User: The target is the bacterial RutC family protein YjgH: MLDKRTPAAMPTPFAKYSHSVIVPAGTRMLFCSGQLGLGTDGVVPDDVGDQADLCFKAIGLMLADAGMDFADIVRVNAFVTDRAFMAGYMASRDRHMPSPPPASTLMIVSGFTRPEFKVEIEVIAAKRD

The starting antibody Fv is: VH: QVQLQQSDAELVKPGASVKISCKASGYSSPYSNTHWVKQKPEQGLEWIGYIMIIFGITKYNEKFKGKATLTADKSSSTAYMQLNSLTSEDSAVYFCKMQSLDYWGQGTTLTVSS VL: DIVMTQSQKFMSTSLGNRVSVTCKASQNIGSSLAWFQQKPGQSPKTLIYSASKRYSGVPDRFTGSGSGTDFTLTINNVQSEDLAEYFCQQRYTEFPTFGGGTKLEIK

In silico complex, binder last:
Amino acid sequence: MLDKRTPAAMPTPFAKYSHSVIVPAGTRMLFCSGQLGLGTDGVVPDDVGDQADLCFKAIGLMLADAGMDFADIVRVNAFVTDRAFMAGYMASRDRHMPSPPPASTLMIVSGFTRPEFKVEIEVIAAKRD
Amino acid sequence: QVQLQQSDAELVKPGASVKISCKASGYSSPYSNTHWVKQKPEQGLEWIGYIMIIFGITKYNEKFKGKATLTADKSSSTAYMQLNSLTSEDSAVYFCKMQSLDYWGQGTTLTVSS
Amino acid sequence: DIVMTQSQKFMSTSLGNRVSVTCKASQNIGSSLAWFQQKPGQSPKTLIYSASKRYSGVPDRFTGSGSGTDFTLTINNVQSEDLAEYFCQQRYTEFPTFGGGTKLEIK
């Protein structure tokens, strides 16, 4: 089981994330490529929250392929192209993450390969078989 | 503490349909895929399929395509399995199971009898 | 699909003995194998995960071994409460499959 930690000596997390996660020895790890908000129909929705939902759907498929699911996520790394997109991304993340939540990083970046992409999300997961 | 509560035992006639429920309590189930397993006496455990509750995405064992339909209500953390065109071969105990948390439901006994 | 084979459907033993339940996979699954115990009228319980790691609360007389295609669950010093059916399951793919089970009877 993942050991998700929020040390009492630190400020309480101000969003849905844990300060750290210990992965026990002997677990199988999965490193996912970053996902962009492109639907299987080739459509990139305008809303950053809808793009993030597509990212998490793709992540769910990658986890399932490996015999894992969202409960196995160790950390989420996310990148948005504007501070205005942070809230929409975080709302989507919070609908997909278990309690206690994984470790998390969110960065503001200048852009992705196509200008309509507003968010990219990658995860690391680990599971005892 | 997580528990999976399945609906009660069913006694039904051949040709009918039945819908078995699996509700997670004490933990929101959208984070773990819900698997369904059939157990007949003397035949062991047979995997039916799973559902990703958040997305409604399903995967089936080919043997159960057309027999079983998996659905979910994510607001209530409840997964459902409908079994159609029932025959005596469908008489079994059916379990739901959370994939990553390794929790099993208590089982639902289905008896198909005239 | 990955076929899991437990060649012994039924085994009998005496209290205090050592028994081994075998499971064979139709292809290499690494260590992605679990062992379950099922007592009559109950849901399966996980004994062993990742081929050899004991689940929380499982007595140390239960040990798992093997990797690749050949796996063994060993029960040392068999107790009366060990009367059950034992299944292996591969967890290597999104389509998990089970062995046919081995029923342990205690004379």

Where do they meet?

Model: VH covers a hydrophobic patch around target L61, F70 and H96–P98, beside acidic D69 and D72. VL meets target D65 and the terminal R128 and D129. Antibody residues carry VH or VL, numbered sequentially along each chain; the rest are the target's. Every contact and outcome here reflects a structure prediction, not an experiment.

User: What does VH Y31R with VL Y49Q/E94F do?

Model: It ranks about level with the start, which remains the working design. VH R31 still lies against H96–P98, exchanging a backbone hydrogen bond with F70 for bonds to the D94 and R95 backbones. VL Q49 loses the bond to R128, and VL F94 removes a like charge near D65 but only grazes it.

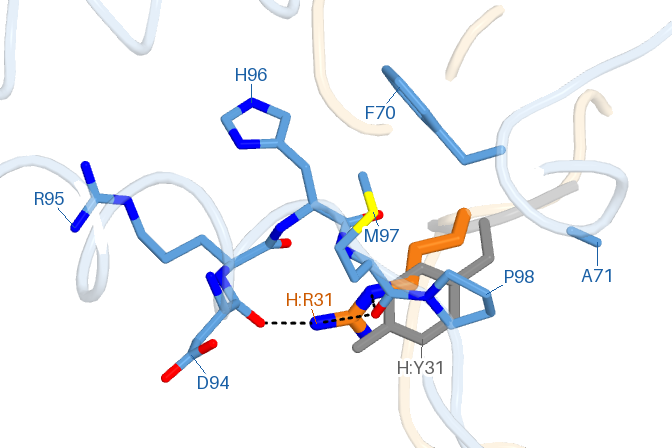
VH Y31R near F70 and D94–P98, with the old side chain gray, the new orange and target residues blue. These views use one predicted model apiece and draw its polar contacts as dashes; only those that persist from model to model count as bonds in the text.

User: And VH S28E/Y31F?

Model: The predicted effect is positive, making this the working design. VH F31 gives up the tyrosine's hydrogen bonds and nestles against F70 and H96–P98, while VH E28 brushes P98–P100 where serine had no stable contact. A nonpolar ring plausibly suits this patch, though neither substitution is tested alone.

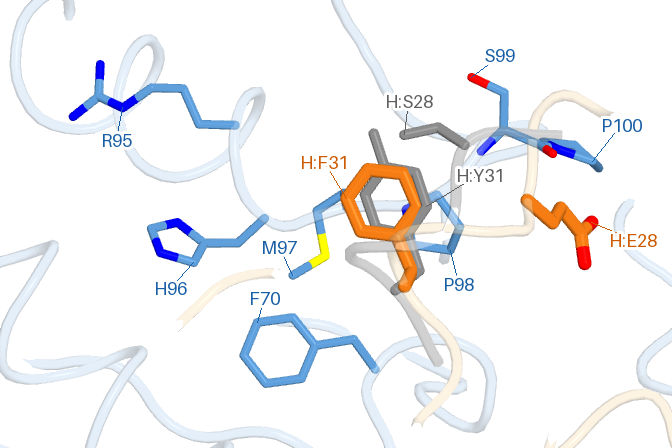
VH S28E/Y31F beside F70 and R95–P100.

User: What about VH Y27T/F55V with VL E94M?

Model: The ranking hardly moves, so nothing is kept. The smaller VH T27 loses S99 and P100, and VH V55 loses H96. VL M94 touches D65 without the charge repulsion, which may offset those losses.

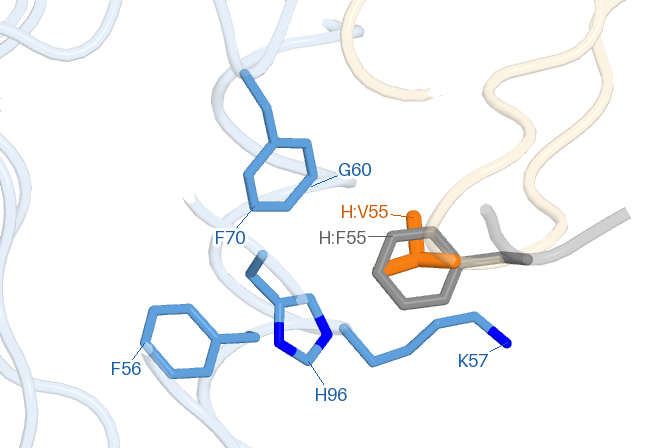
VH F55V among K57, F70 and H96.

User: VH N33R with VL S32R/Y49N?

Model: This variant ranks far worse and is dropped. In the working design, VH N33 bonds to D69, VL S32 bonds to R28 and D129, and VL Y49 rests on R128 and D129. No reliable pose emerges, so crowding by the arginines is only a guess.

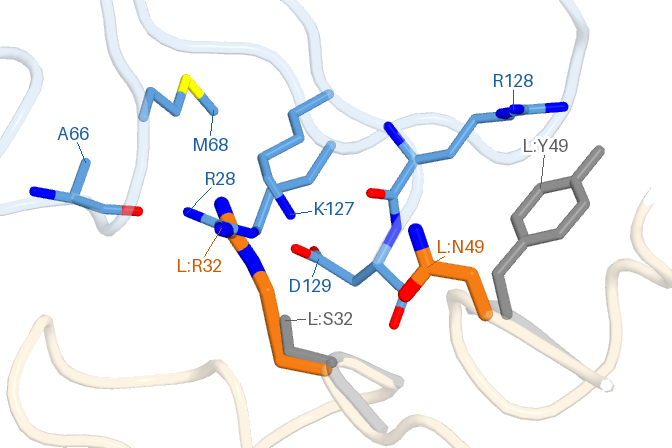
VL S32R/Y49N overlaid on the earlier pose, near R28, R128 and D129.

User: How does VH Q99N/S100H fare?

Model: The predicted effect is neutral, and the working design stays. VH Q99's bonds to the G67 and M68 backbones vanish, as do VH S100's to D69 and D72, and neither replacement makes a lasting contact. VL Y49 regains its R128 bond, perhaps compensating.

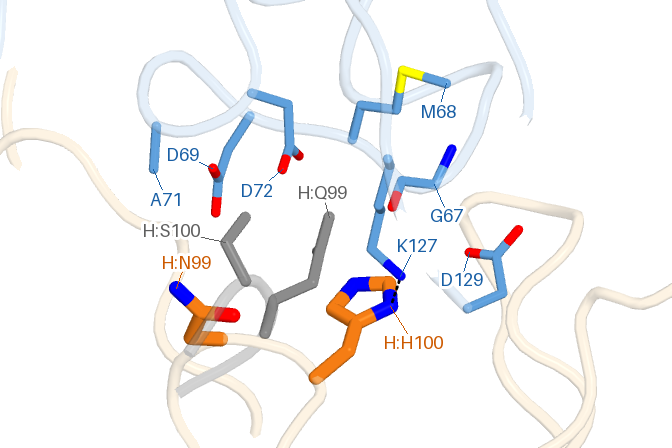
VH Q99N/S100H near G67, M68, D69 and D72.

User: VH F31H/N33G/S100R with VL Y49R?

Model: The predicted effect is strongly negative, so it is discarded. It replaces the phenyl ring on F70, both VH N33 and S100 at D69, and the tyrosine on R128. VL R49 might repel R128, but the pose is too uncertain to tell.

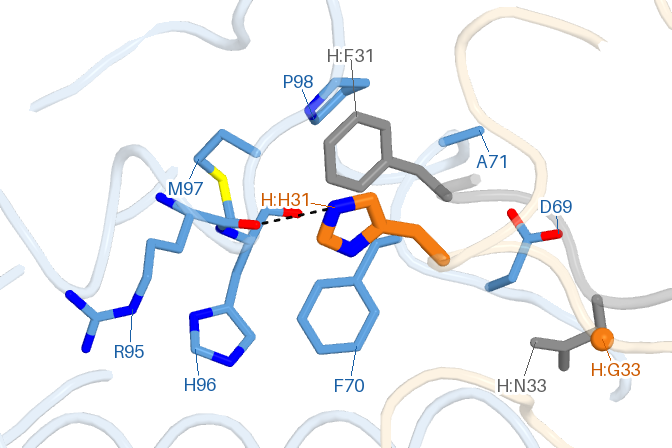
VH F31H/N33G with D69, F70 and H96–P98.

User: What happens with VH S32H/F55H/Q99N?

Model: It ranks better and is carried forward. VH H32 trades a D69 bond for packing against A71. VH H55 keeps the ring contacts with K57, F70 and H96 and adds a hydrogen bond to H96. VH N99 bonds to G67 and K127 instead of G67 and M68, while VH S100 releases D69 and D72. The same asparagine made no lasting contact earlier, so its role seems to depend on its neighbors.

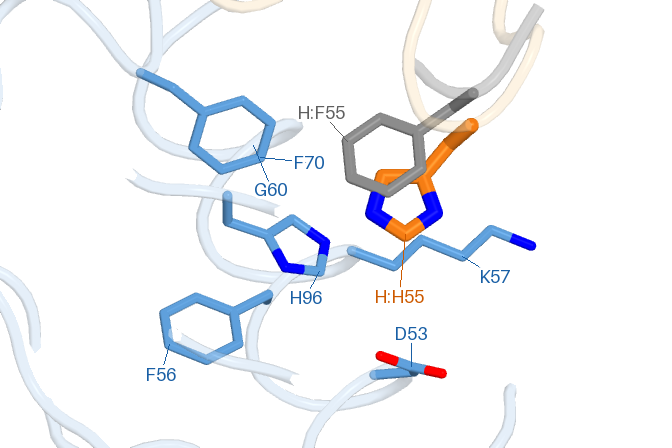
VH F55H among K57, F70 and H96.

User: VH Y50I with VL Y49Q?

Model: That ranks far worse and is not kept. VH I50 loses the tyrosine's contact with A64, whereas VL Q49 still touches R128 and D129. VH F31 also loses backbone bonds it has by now formed with F70 and A71. Since VL Y49Q appeared in a neutral variant, VH Y50I is the likelier cause.

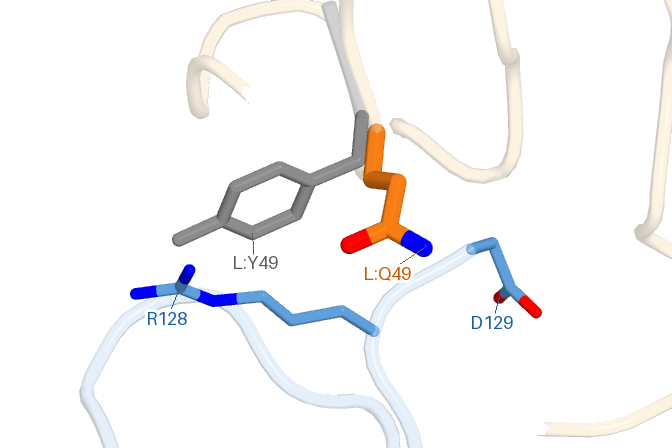
VL Y49Q beside R128 and D129.

User: And VH Y50I with VL S32A/S50I?

Model: The predicted effect is large and negative, leaving the working design unchanged. No dependable pose shows the new contacts. Besides the ring on A64, the variant removes two serines that bond to D129, and nonpolar replacements probably suit that charged terminus poorly.

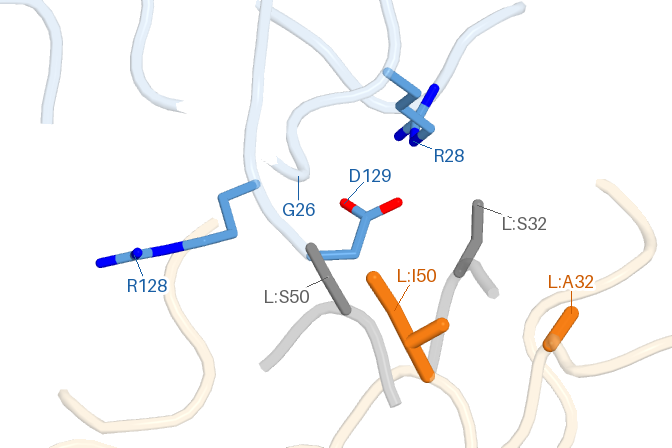
VL S32A/S50I near R28, R128 and D129.

User: VH I54Q/N99D/D102E with VL T93G?

Model: It ranks worse and is set aside. VH D99 loses the G67 and K127 bonds and puts a negative charge beside D69, a plausible cost. VH Q54 keeps F70 but swaps H96 packing for a bond to the R95 backbone. VH E102 and VL G93 lose only glancing contacts.

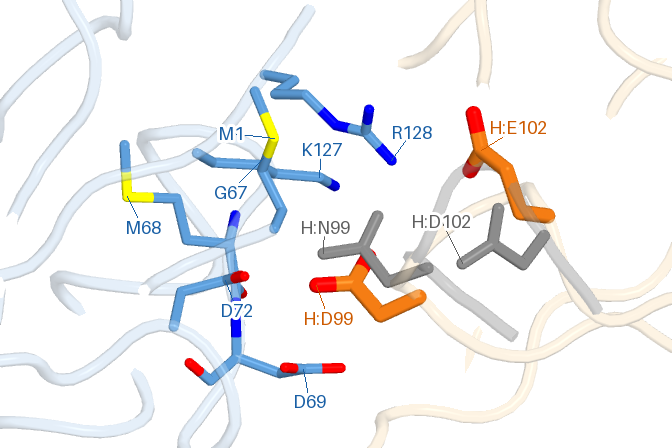
VH N99D/D102E near G67, D69, K127 and R128.

User: What about VH N99R with VL S32K/E94P?

Model: This one ranks far worse, so it is dropped. VH R99 forms a salt bridge with D72 in place of the G67 and K127 bonds. VL K32 loses the R28 and D129 bonds and brings positive charge near R28, while VL P94 still touches D65. The lost bonds and repulsion may outweigh the salt bridge.

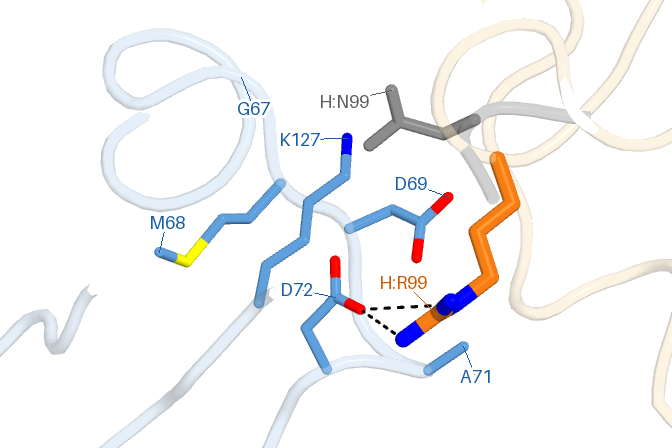
VH N99R near D69, D72 and K127.

User: VH H55D with VL E94I?

Model: The predicted effect is strongly negative, and neither is kept. Aspartate replaces the ring lying against K57, F70 and H96, and isoleucine replaces the acid near D65. Burying charge beside F70 could be costly, but no trustworthy pose confirms that.

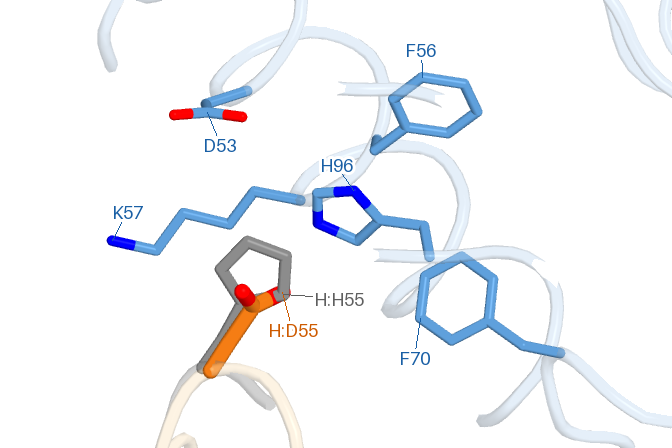
VH H55D with D53, K57, F70 and H96.

User: VH M52I/L101G with VL R91K/E94G?

Model: It ranks better and becomes the working design. VL G94 replaces repulsion from D65 with a backbone-to-backbone bond. Earlier variants lacking that glutamate did not improve, so glycine's flexibility may matter. VH I52 shifts from G60 and F70 to L61 and A64. VH G101 loses R128, and VL K91 loses bonds to R28 and D129 but escapes the like charge of K127. The contributions cannot be separated.

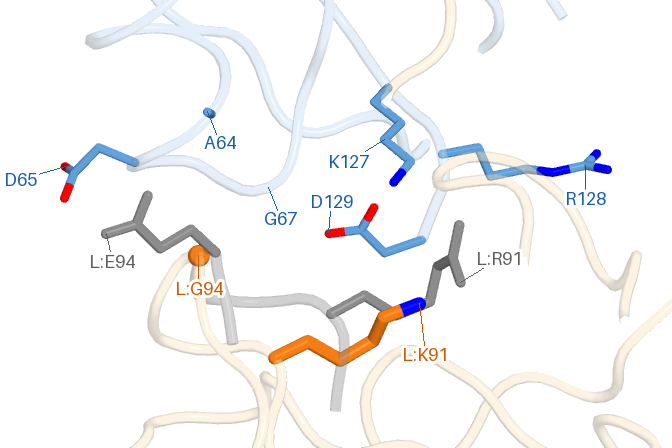
VL R91K/E94G near A64, D65, K127 and D129.

User: VH I57V with VL F95S/P96R?

Model: The predicted effect is positive, and all three are kept. VL R96 reaches the G67 backbone with a hydrogen bond where proline had no stable contact, a possible source of the gain. VH V57 touches K57 and L61 more lightly, and VL position 95 stays off the target. VH S100 gains a K127 bond as VH N99 loses one.

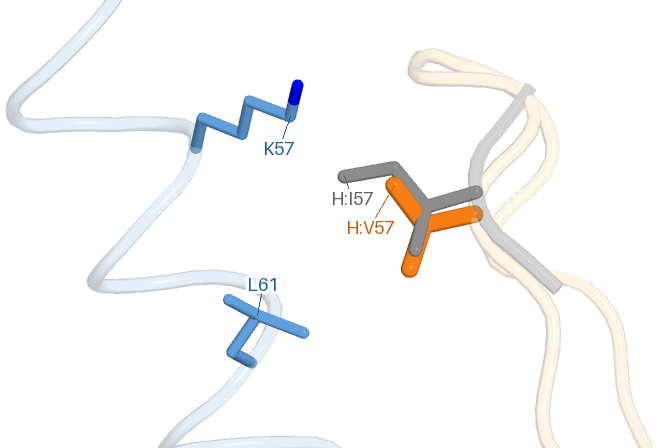
VH I57V beside K57 and L61.

User: Which design is best overall?

Model: That working design, which ranks far better than the start and has a confidently predicted interface. It carries VH S28E/Y31F/S32H/M52I/F55H/I57V/Q99N/L101G and VL R91K/E94G/F95S/P96R.

Its sequence is: VH: QVQLQQSDAELVKPGASVKISCKASGYESPFHNTHWVKQKPEQGLEWIGYIIIIHGVTKYNEKFKGKATLTADKSSSTAYMQLNSLTSEDSAVYFCKMNSGDYWGQGTTLTVSS VL: DIVMTQSQKFMSTSLGNRVSVTCKASQNIGSSLAWFQQKPGQSPKTLIYSASKRYSGVPDRFTGSGSGTDFTLTINNVQSEDLAEYFCQQKYTGSRTFGGGTKLEIK

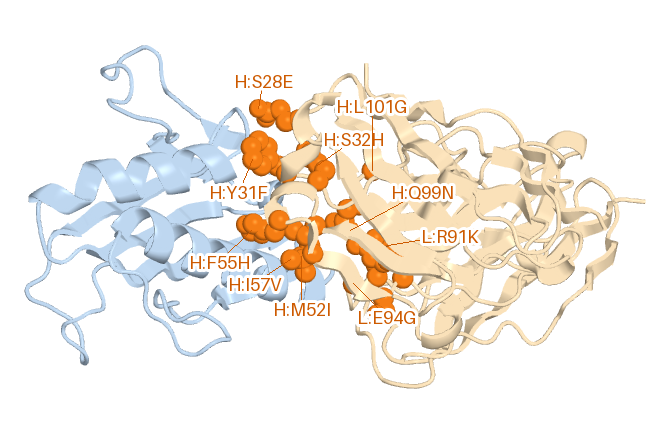
The whole final complex, target pale blue and binder pale orange, with side chains that differ from the start as orange spheres.

User: What does this target want from a binder?

Model: With the caveat that substitutions came in groups, the predictions favor rings and nonpolar side chains on the hydrophobic patch: VH F31, I54 and the hydrogen-bonding H55 around F70 and H96, with VH Y50 and I52 at A64. Along G67–D69 they favor neutral amides at VH N33 and N99, plus a long donor at VL R96. Near D65 they favor glycine at VL 94, and at the terminus small polar VL S32 and S50 beside VL Y49.

They argue against acids at VH 55 or 99, long positive side chains at VL 32, and replacing the VH Y50 ring with isoleucine.